The target is the cell shape determination protein CcmA.

Target sequence: MNFSFKSNKGKITINGQDYVGGNMYINGDKVIIDGEVVMESLVGDINITVHGDVDKLETGSGNATVYGNVETASTMSGDLFCEVINGNAKTMSGDINAKTIHGKSNTMSGDINYK

Starting antibody Fv, with VH and VL each numbered sequentially: VH: EVQLQQSGPELVQPGASVKISCKTSGYTSTQPTFHWVKQSHGKSLEWIGGIQDNPDSISYKQSFKDKATLTVDKSSSTAYMELNSLTSEDSAVYYCATSKYRYWGQGTLVTVSA VL: DILLTQSPAILSVSPGERVSFSCRASQSILNDLHWFQQRINGSPRLLIEYANKLFSGIPSRFSGSGSGTDFTLTINSVESEDIADYYCQQLYSVPFTFGSGTKLEIK

Predicted starting complex, target first:
Amino acid sequence: MNFSFKSNKGKITINGQDYVGGNMYINGDKVIIDGEVVMESLVGDINITVHGDVDKLETGSGNATVYGNVETASTMSGDLFCEVINGNAKTMSGDINAKTIHGKSNTMSGDINYK
Amino acid sequence: EVQLQQSGPELVQPGASVKISCKTSGYTSTQPTFHWVKQSHGKSLEWIGGIQDNPDSISYKQSFKDKATLTVDKSSSTAYMELNSLTSEDSAVYYCATSKYRYWGQGTLVTVSA
Amino acid sequence: DILLTQSPAILSVSPGERVSFSCRASQSILNDLHWFQQRINGSPRLLIEYANKLFSGIPSRFSGSGSGTDFTLTINSVESEDIADYYCQQLYSVPFTFGSGTKLEIK
Repeated sequence: MNFSFKSNKGKITINGQDYVGGNMYINGDKVIIDGEVVMESLVGDINITVHGDVDKLETGSGNATVYGNVETASTMSGDLFCEVINGNAKTMSGDINAKTIHGKSNTMSGDINYK
Repeated sequence: EVQLQQSGPELVQPGASVKISCKTSGYTSTQPTFHWVKQSHGKSLEWIGGIQDNPDSISYKQSFKDKATLTVDKSSSTAYMELNSLTSEDSAVYYCATSKYRYWGQGTLVTVSA
Repeated sequence: DILLTQSPAILSVSPGERVSFSCRASQSILNDLHWFQQRINGSPRLLIEYANKLFSGIPSRFSGSGSGTDFTLTINSVESEDIADYYCQQLYSVPFTFGSGTKLEIK
């Protein structure tokens, strides 16, 4: 799972713990924020809550809820819950739910839902 | 309740075409995906392709790219699959399914007479 | 293409026994493995999605486990109505693929 925040610092909640940074991604079981490993033993289902605007939200099997604008969103099997996606939304089998998607929506097996 | 109702069985000659319909009811999604699956007698299931409600969101398994054509009629909530240039190898039951394969049609038997 | 290998081809058990079905992927598919039941003359029926999530309306005697490449479907107490073929499917990448199936027989 990879994602990055726009220039405003975002808050990310993972398993009840808060993190702040401009760029975050998960590599295997490690959580990396701004190039530094902040968690090394992430196991089980991944559920992330993001407060702030996100430039690119990419997930594998992990789920994310974003309170803010997302420029682009993509997932493999994970579910995404967003408010506004300014650009494109893409999934393989996961669902993408948003209030509004301004760009193109593409899925292979999942649902993409918006108002 | 979600239901997928497929068109009835087809008995056709080699070289002909058939168009199978799959009408959905009770399925609520802004952009539903419809999948088509082939099952030859006594065999496993084989994915043919999938389509959302527009041509830009169509995918085919490579072996079906020249065999099958998928379309959707949004106003009637009906997906279609047309199979062309039929041979005996196309004799099978064809299923439609919704996103994530959560709901399936009853199947449409296609028999290509030898 | 991602190959799903199901084993064994046939399981034969007595009513009330615990049974397990194996599905192995040729590469990691994370949790994007789904289990289906198909009774004779019936359509496939989704049992388990995302490796371990029981689909709505499916009896609790069914469960799933595994991630990556090795996946298991379990029926903790087999009933006569469970006579069927069982298939795994991956939705990780196109083309989507199914396993060859495991037939469950009840003695």

All structures and outcomes here are computed predictions, and none has been measured in an experiment.

If the antibody carries VH Gln52→Tyr + VL Tyr92→Leu, does its predicted binding get stronger? No, it stays about the same. VH Gln52 hydrogen-bonds to the backbone of the target's Thr107, and tyrosine trades that bond for broader contact along Ser105, Asn106 and Thr107. VL Leu92 rests against the target's Met76, as the tyrosine did, while VH Thr30 loses its hold on the target's Tyr114. Gains and losses seem to cancel, and the starting design remains the template that mutants are built on and compared with.

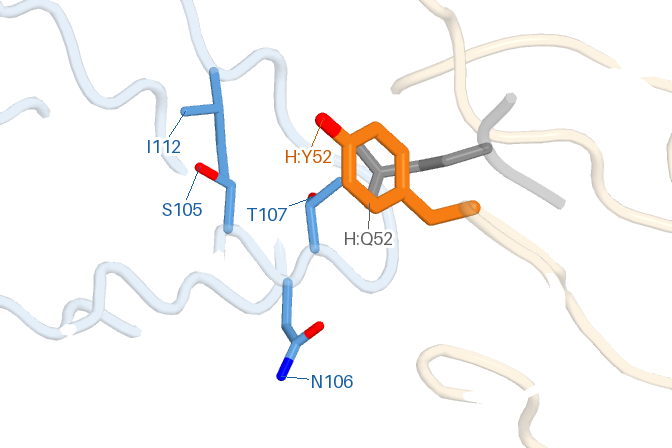
VH Gln52→Tyr beside Ser105, Asn106 and Thr107, with the old side chain gray, the new one orange and the target's residues blue. The close-ups each come from a single predicted structure, whose polar contacts are dashed; the description keeps to bonds found in a majority of the models.

Does the VH Gln31→Asn + VL Asn52→Ser mutant hold onto the target as well as before? No, it is predicted to hold on less well. VH Gln31 hydrogen-bonds to the target's Ser105 and Tyr114, whereas the shorter asparagine bonds to the backbone of Ile112. VH Thr30 also lets go of the target's Tyr114. VL position 52 makes no lasting contact in either form, so the VH mutation is the likelier cause.

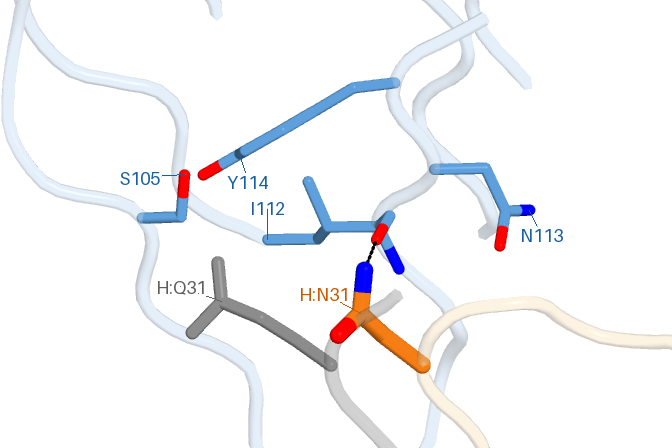
VH Gln31→Asn with the target's Ser105, Ile112 and Tyr114.

So if we introduce VH Pro32→Tyr + VH Ser99→Gly, does modelled binding go down? No, it goes up, and this mutant becomes the template. The contacts don't readily explain why. VH position 32 only grazes the target's Asp111 before and after, and glycine gives up the serine's hydrogen bond to it. Replacing proline may let CDR-H1 settle differently, since VH Gln31 now reaches the target's Thr107, but neither mutation is tested alone.

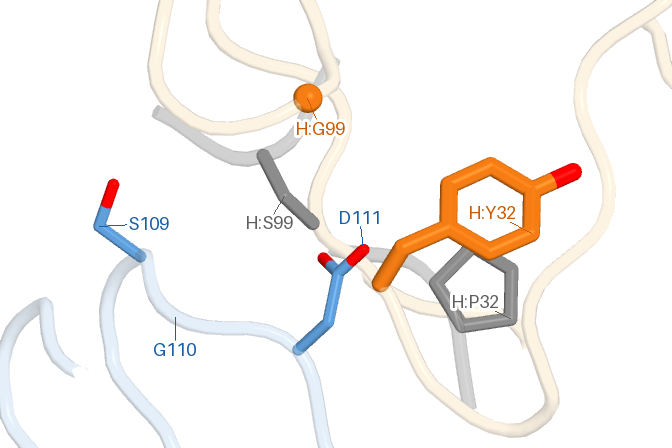
VH Pro32→Tyr and VH Ser99→Gly near the target's Ser109, Gly110 and Asp111.

Would VH Thr30→Met + VL Asn31→Gln + VL Leu91→Ile strengthen binding? No, it is predicted to weaken sharply, with no reliable binding pose. In the template, VH Thr30 grips the target's Asn113 and Tyr114, VL Asn31 hydrogen-bonds to its Ser77, and VL Leu91 leans on its Ser93. With all these sites disturbed together, this mutant cannot tell us which matters most.

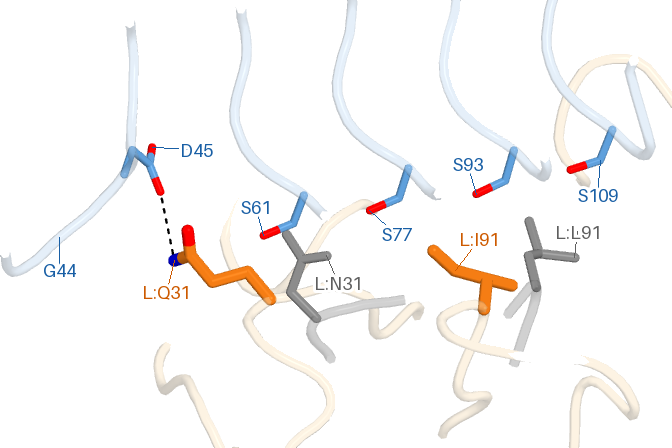
VL Asn31→Gln and VL Leu91→Ile near the target's Ser61, Ser77 and Ser93.

With VL Asn31→Gln alone, does the antibody keep its grip? No, its predicted hold is far weaker. Glutamine offers the same amide on a longer arm, yet the hydrogen bond to the target's Ser77 disappears. Next door, VL Asp32 swaps its bond to the target's Ser93 for one to Ser77, and VL Leu30 leaves the target's Gly60. Length appears critical here, and this mutation could by itself account for the previous drop.

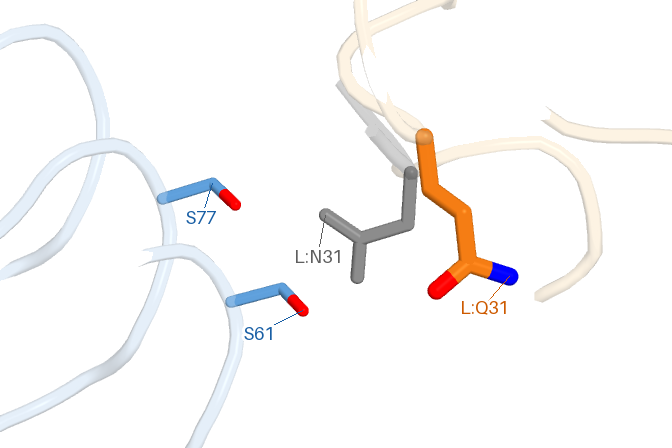
VL Asn31→Gln beside the target's Ser61 and Ser77.

If we make VL Tyr50→Lys + VL Leu91→Tyr + VL Ser93→Asp, does binding fall? Yes, in the model it falls steeply. VL Tyr50 lies against the target's Ser77 and hydrogen-bonds to the backbone of its Ser93. Lysine instead finds the backbones of Ser61 and Ser77, and the bond from VL Asn31 to Ser77 is lost. VL Tyr91 still touches the target's Ser93, and VL position 93 stays peripheral. Losing the ring at VL position 50 is a plausible, though unproven, cause.

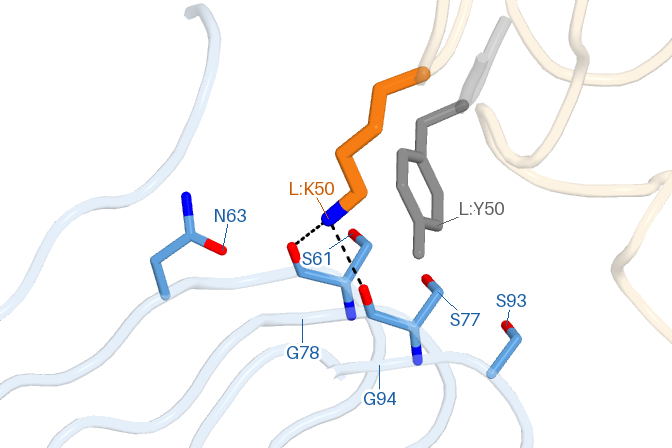
VL Tyr50→Lys among the target's Ser61, Ser77 and Ser93.

If the antibody carries VH Tyr32→Arg + VL Lys53→Asn, does it bind more strongly? No, computed binding is much weaker, and no convincing complex emerges. VL Lys53 forms a salt bridge with the target's Asp45, which neutral asparagine cannot reproduce. Arginine at VH position 32 might seem a good partner for the target's nearby Asp111, but any benefit is invisible in this pair.

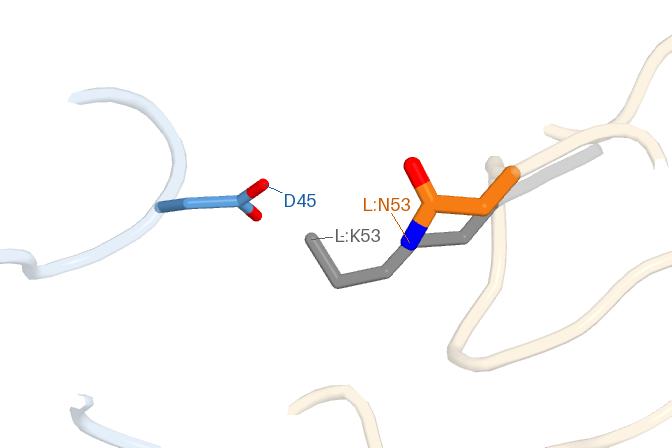
VL Lys53→Asn and the target's Asp45.

Does the VL Asp32→Gln + VL Tyr50→Ser + VL Tyr92→Val mutant hold on as well as the template? No, it is expected to hold far less well, and its placement becomes uncertain. VL Asp32 and VL Tyr50 both touch the target's Ser77 and hydrogen-bond to its Ser93, while VL Tyr92 covers its Met76. Removing a charge and shrinking both aromatic side chains probably strips too much from these target loops.

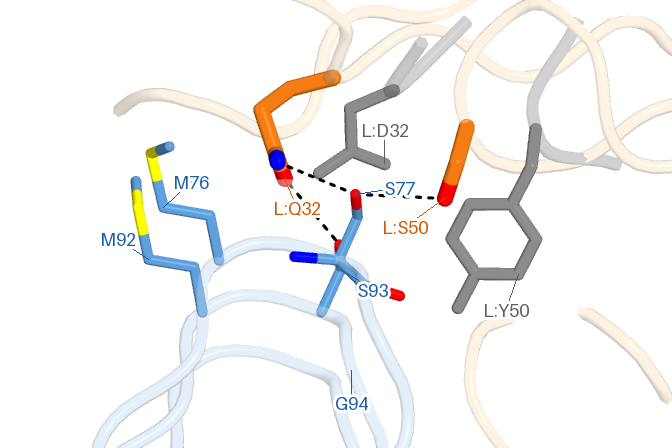
VL Asp32→Gln and VL Tyr50→Ser near the target's Met76, Ser77 and Ser93.

So if we introduce just VH Tyr27→Gln, does binding go down? Yes, the prediction is a large drop, with no dependable pose. VH Tyr27, in CDR-H1, hydrogen-bonds to the target's Asp111. Glutamine can donate hydrogen bonds too, but it is shorter and more flexible, so being polar is apparently not enough.

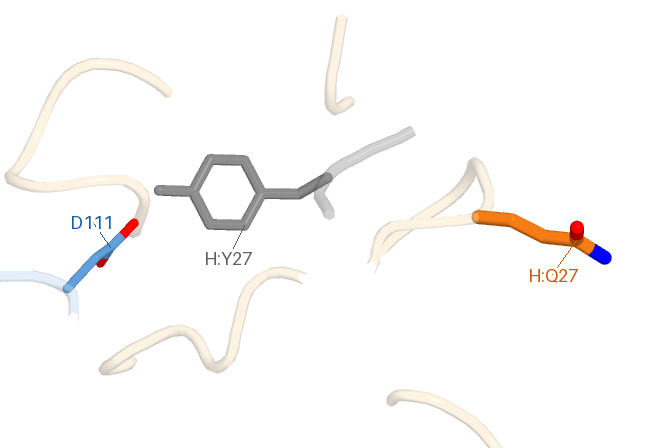
VH Tyr27→Gln, laid onto the template's pose, with the target's Asp111.

Would VH Tyr32→Asp + VL Tyr92→Arg tighten the interaction? No, predicted binding becomes far weaker, and the antibody finds no clear position. Aspartate would put a negative charge near the target's Asp111, and arginine would put a positive one against its hydrophobic Met76. Either could be responsible. Both charges have now fared badly at VH position 32, though each came with a second mutation.

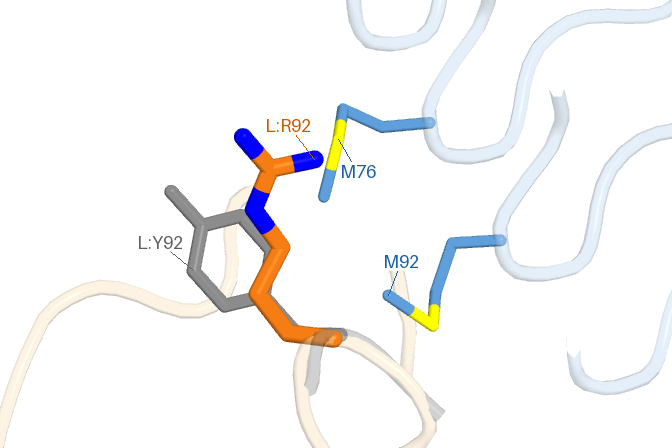
VL Tyr92→Arg, laid onto the template's pose, near the target's Met76 and Met92.

Does the VH Tyr27→Ile mutant hold onto the target as well as before? No, its modelled hold is much poorer, again without a trustworthy pose. Isoleucine is hydrophobic but has nothing to donate to the target's Asp111. Together with the glutamine result, this suggests that the site needs tyrosine's long, rigid ring, its hydroxyl, or both.

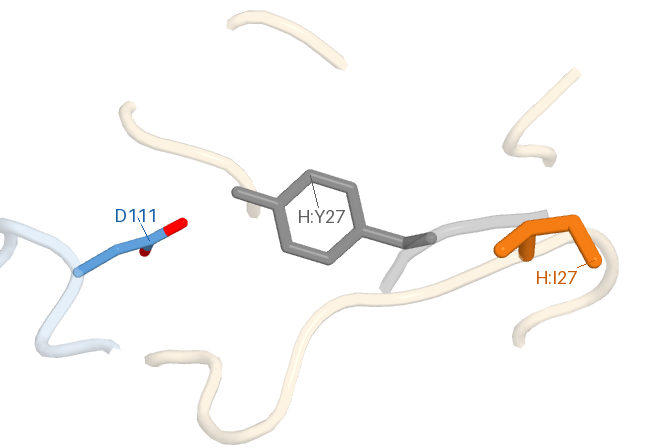
VH Tyr27→Ile, laid onto the template's pose, with the target's Asp111.

And if we introduce VH Gln31→Ile, does predicted binding drop? No, it rises, and this mutant is the new template. The glutamine touches the target's Ser105, Thr107 and Ile112 and hydrogen-bonds to the Ser105 backbone. Isoleucine gives up that bond, keeps the backbone pairing with Ile112, and nestles against Ile112 and Tyr114. A hydrophobic side chain seems to suit these neighbors better than an amide, which also fits the earlier decline with asparagine.

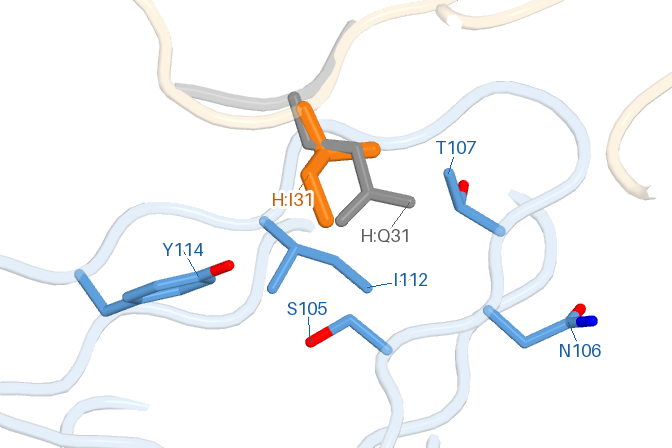
VH Gln31→Ile with the target's Ser105, Thr107, Ile112 and Tyr114.

If the antibody carries VH Ser57→Asn, does its binding get stronger? No, it is predicted to stay about the same, so the template keeps serine. That serine, in CDR-H2, has no stable contact with the target, while asparagine reaches the backbone of the target's Thr107. The new hydrogen bond may do little more than replace one to water.

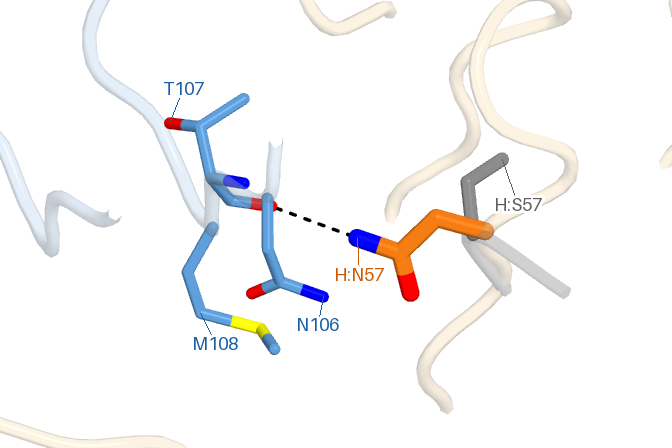
VH Ser57→Asn near the target's Asn106, Thr107 and Met108.

Does the VH Thr28→Ser + VL Asp32→Glu + VL Tyr50→Ile mutant keep its hold? No, the computed hold is far weaker. VH Ser28 only brushes the target's Asn113. VL Glu32 keeps the hydrogen bond to the target's Ser93 and adds one to the Ser77 backbone. VL Ile50 still touches Ser77 but lacks tyrosine's bond to the Ser93 backbone, and VL Leu30 and VL Leu91 lose their contacts. This patch seems sensitive to shape even when charge is preserved.

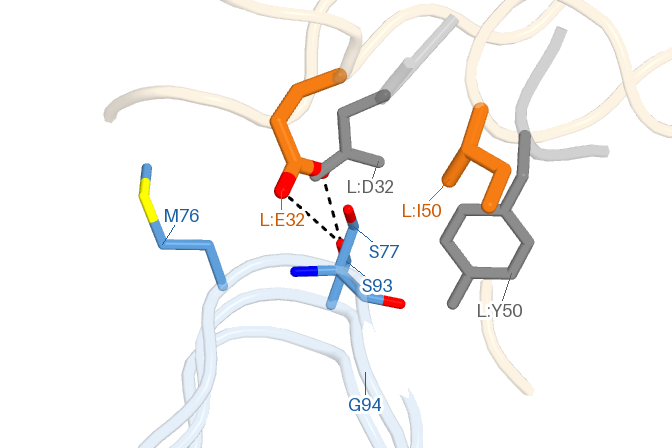
VL Asp32→Glu and VL Tyr50→Ile beside the target's Ser77 and Ser93.

So if we introduce VH Ser57→Asn + VH Gly99→Ser + VL Val94→Thr, does binding go down? No, it is predicted to go up, and all three mutations enter the template. Restoring serine in CDR-H3 restores its hydrogen bond to the target's Asp111. VH Asn57 again bonds to the target's Thr107 backbone, while VL Thr94 makes less contact with its Met108 than valine did. Since VH Asn57 was neutral alone, the serine is an appealing explanation, but the threonine or the combination could also be responsible.

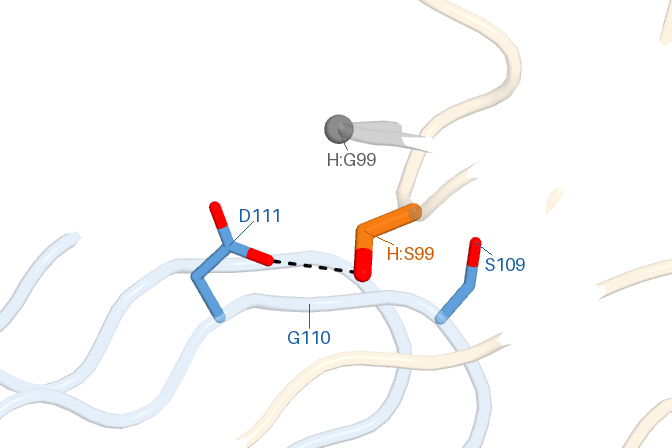
VH Gly99→Ser near the target's Ser109, Gly110 and Asp111.

Would VH Thr33→Asp + VH Ser99→Gly + VL Tyr92→Gly make binding stronger? No, it weakens greatly in the prediction, leaving no credible pose. VH Thr33 sits against the target's Thr107, where a charge may be hard to bury. The glycines remove the side chains that meet the target's Asp111 and Met76. An earlier template tolerated VH Gly99, so suspicion falls more on the other mutations.

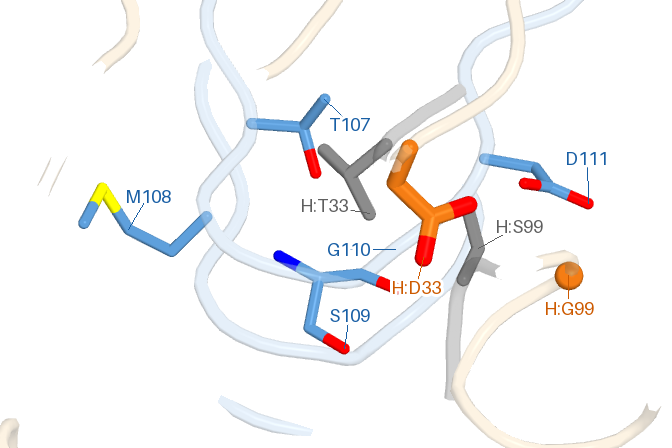
VH Thr33→Asp and VH Ser99→Gly, laid onto the template's pose, near the target's Thr107, Ser109 and Asp111.

Does the VH Tyr27→Phe + VH Ser59→Val mutant hold on as well as before? No, it is predicted to hold less well. Phenylalanine keeps the ring but lacks the hydroxyl, and contact with the target's Asp111 vanishes. VH Ser29 also loses its bond to the target's Asn113. VH Val59 fits more closely against the target's Met108 than serine did, evidently without making up the difference. The missing hydroxyl is the likely cause, consistent with both earlier replacements of this tyrosine.

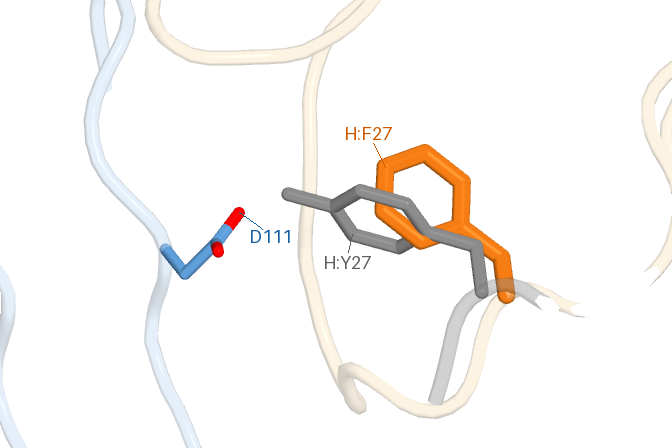
VH Tyr27→Phe beside the target's Asp111.

The best design overall carries VH Gln31→Ile + VH Pro32→Tyr + VH Ser57→Asn + VL Val94→Thr, with VH position 99 back at its original serine. It is predicted to bind far better than the starting antibody, although confidence in its modelled interface is only moderate.

Final sequence: VH: EVQLQQSGPELVQPGASVKISCKTSGYTSTIYTFHWVKQSHGKSLEWIGGIQDNPDNISYKQSFKDKATLTVDKSSSTAYMELNSLTSEDSAVYYCATSKYRYWGQGTLVTVSA VL: DILLTQSPAILSVSPGERVSFSCRASQSILNDLHWFQQRINGSPRLLIEYANKLFSGIPSRFSGSGSGTDFTLTINSVESEDIADYYCQQLYSTPFTFGSGTKLEIK

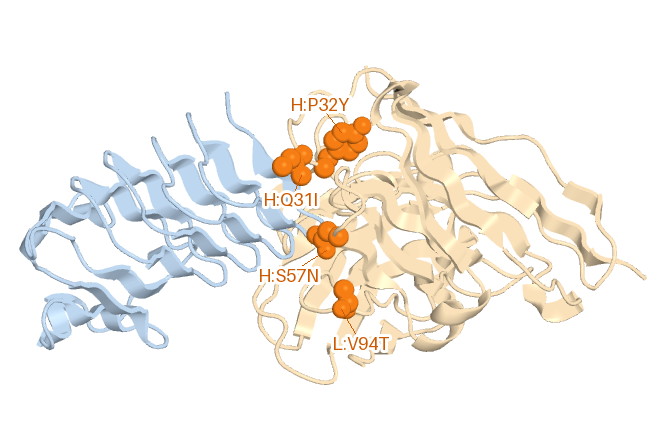
The whole final complex, with the target pale blue, the antibody pale orange and the side chains that differ from the start as orange spheres.

So what does CcmA want from a binder? Along its C-terminal stretch, the predictions favor hydroxyl groups around Asp111, above all from VH Tyr27, with VH Ser29 and VH Ser99 alongside. They also favor a hydrophobic side chain at VH position 31, by the target's Ile112 and Tyr114. VH Lys100 forms a salt bridge with the target's Asp95, and VL Phe96 lies against its Met92 and Met108, though neither is tested by mutation.

Around the target's Ser77 and Ser93, the predictions favor the short amide of VL Asn31 and, on evidence from combined mutations, VL Asp32 and VL Tyr50. The target's Met76 appears to want a sizable hydrophobic partner at VL position 92, such as tyrosine or leucine.

The clearest things to avoid are replacing VH Tyr27 and lengthening VL Asn31. More tentatively, avoid charges at VH positions 32 and 33, a small or charged residue at VL position 92, and the loss of the positive charge at VL Lys53.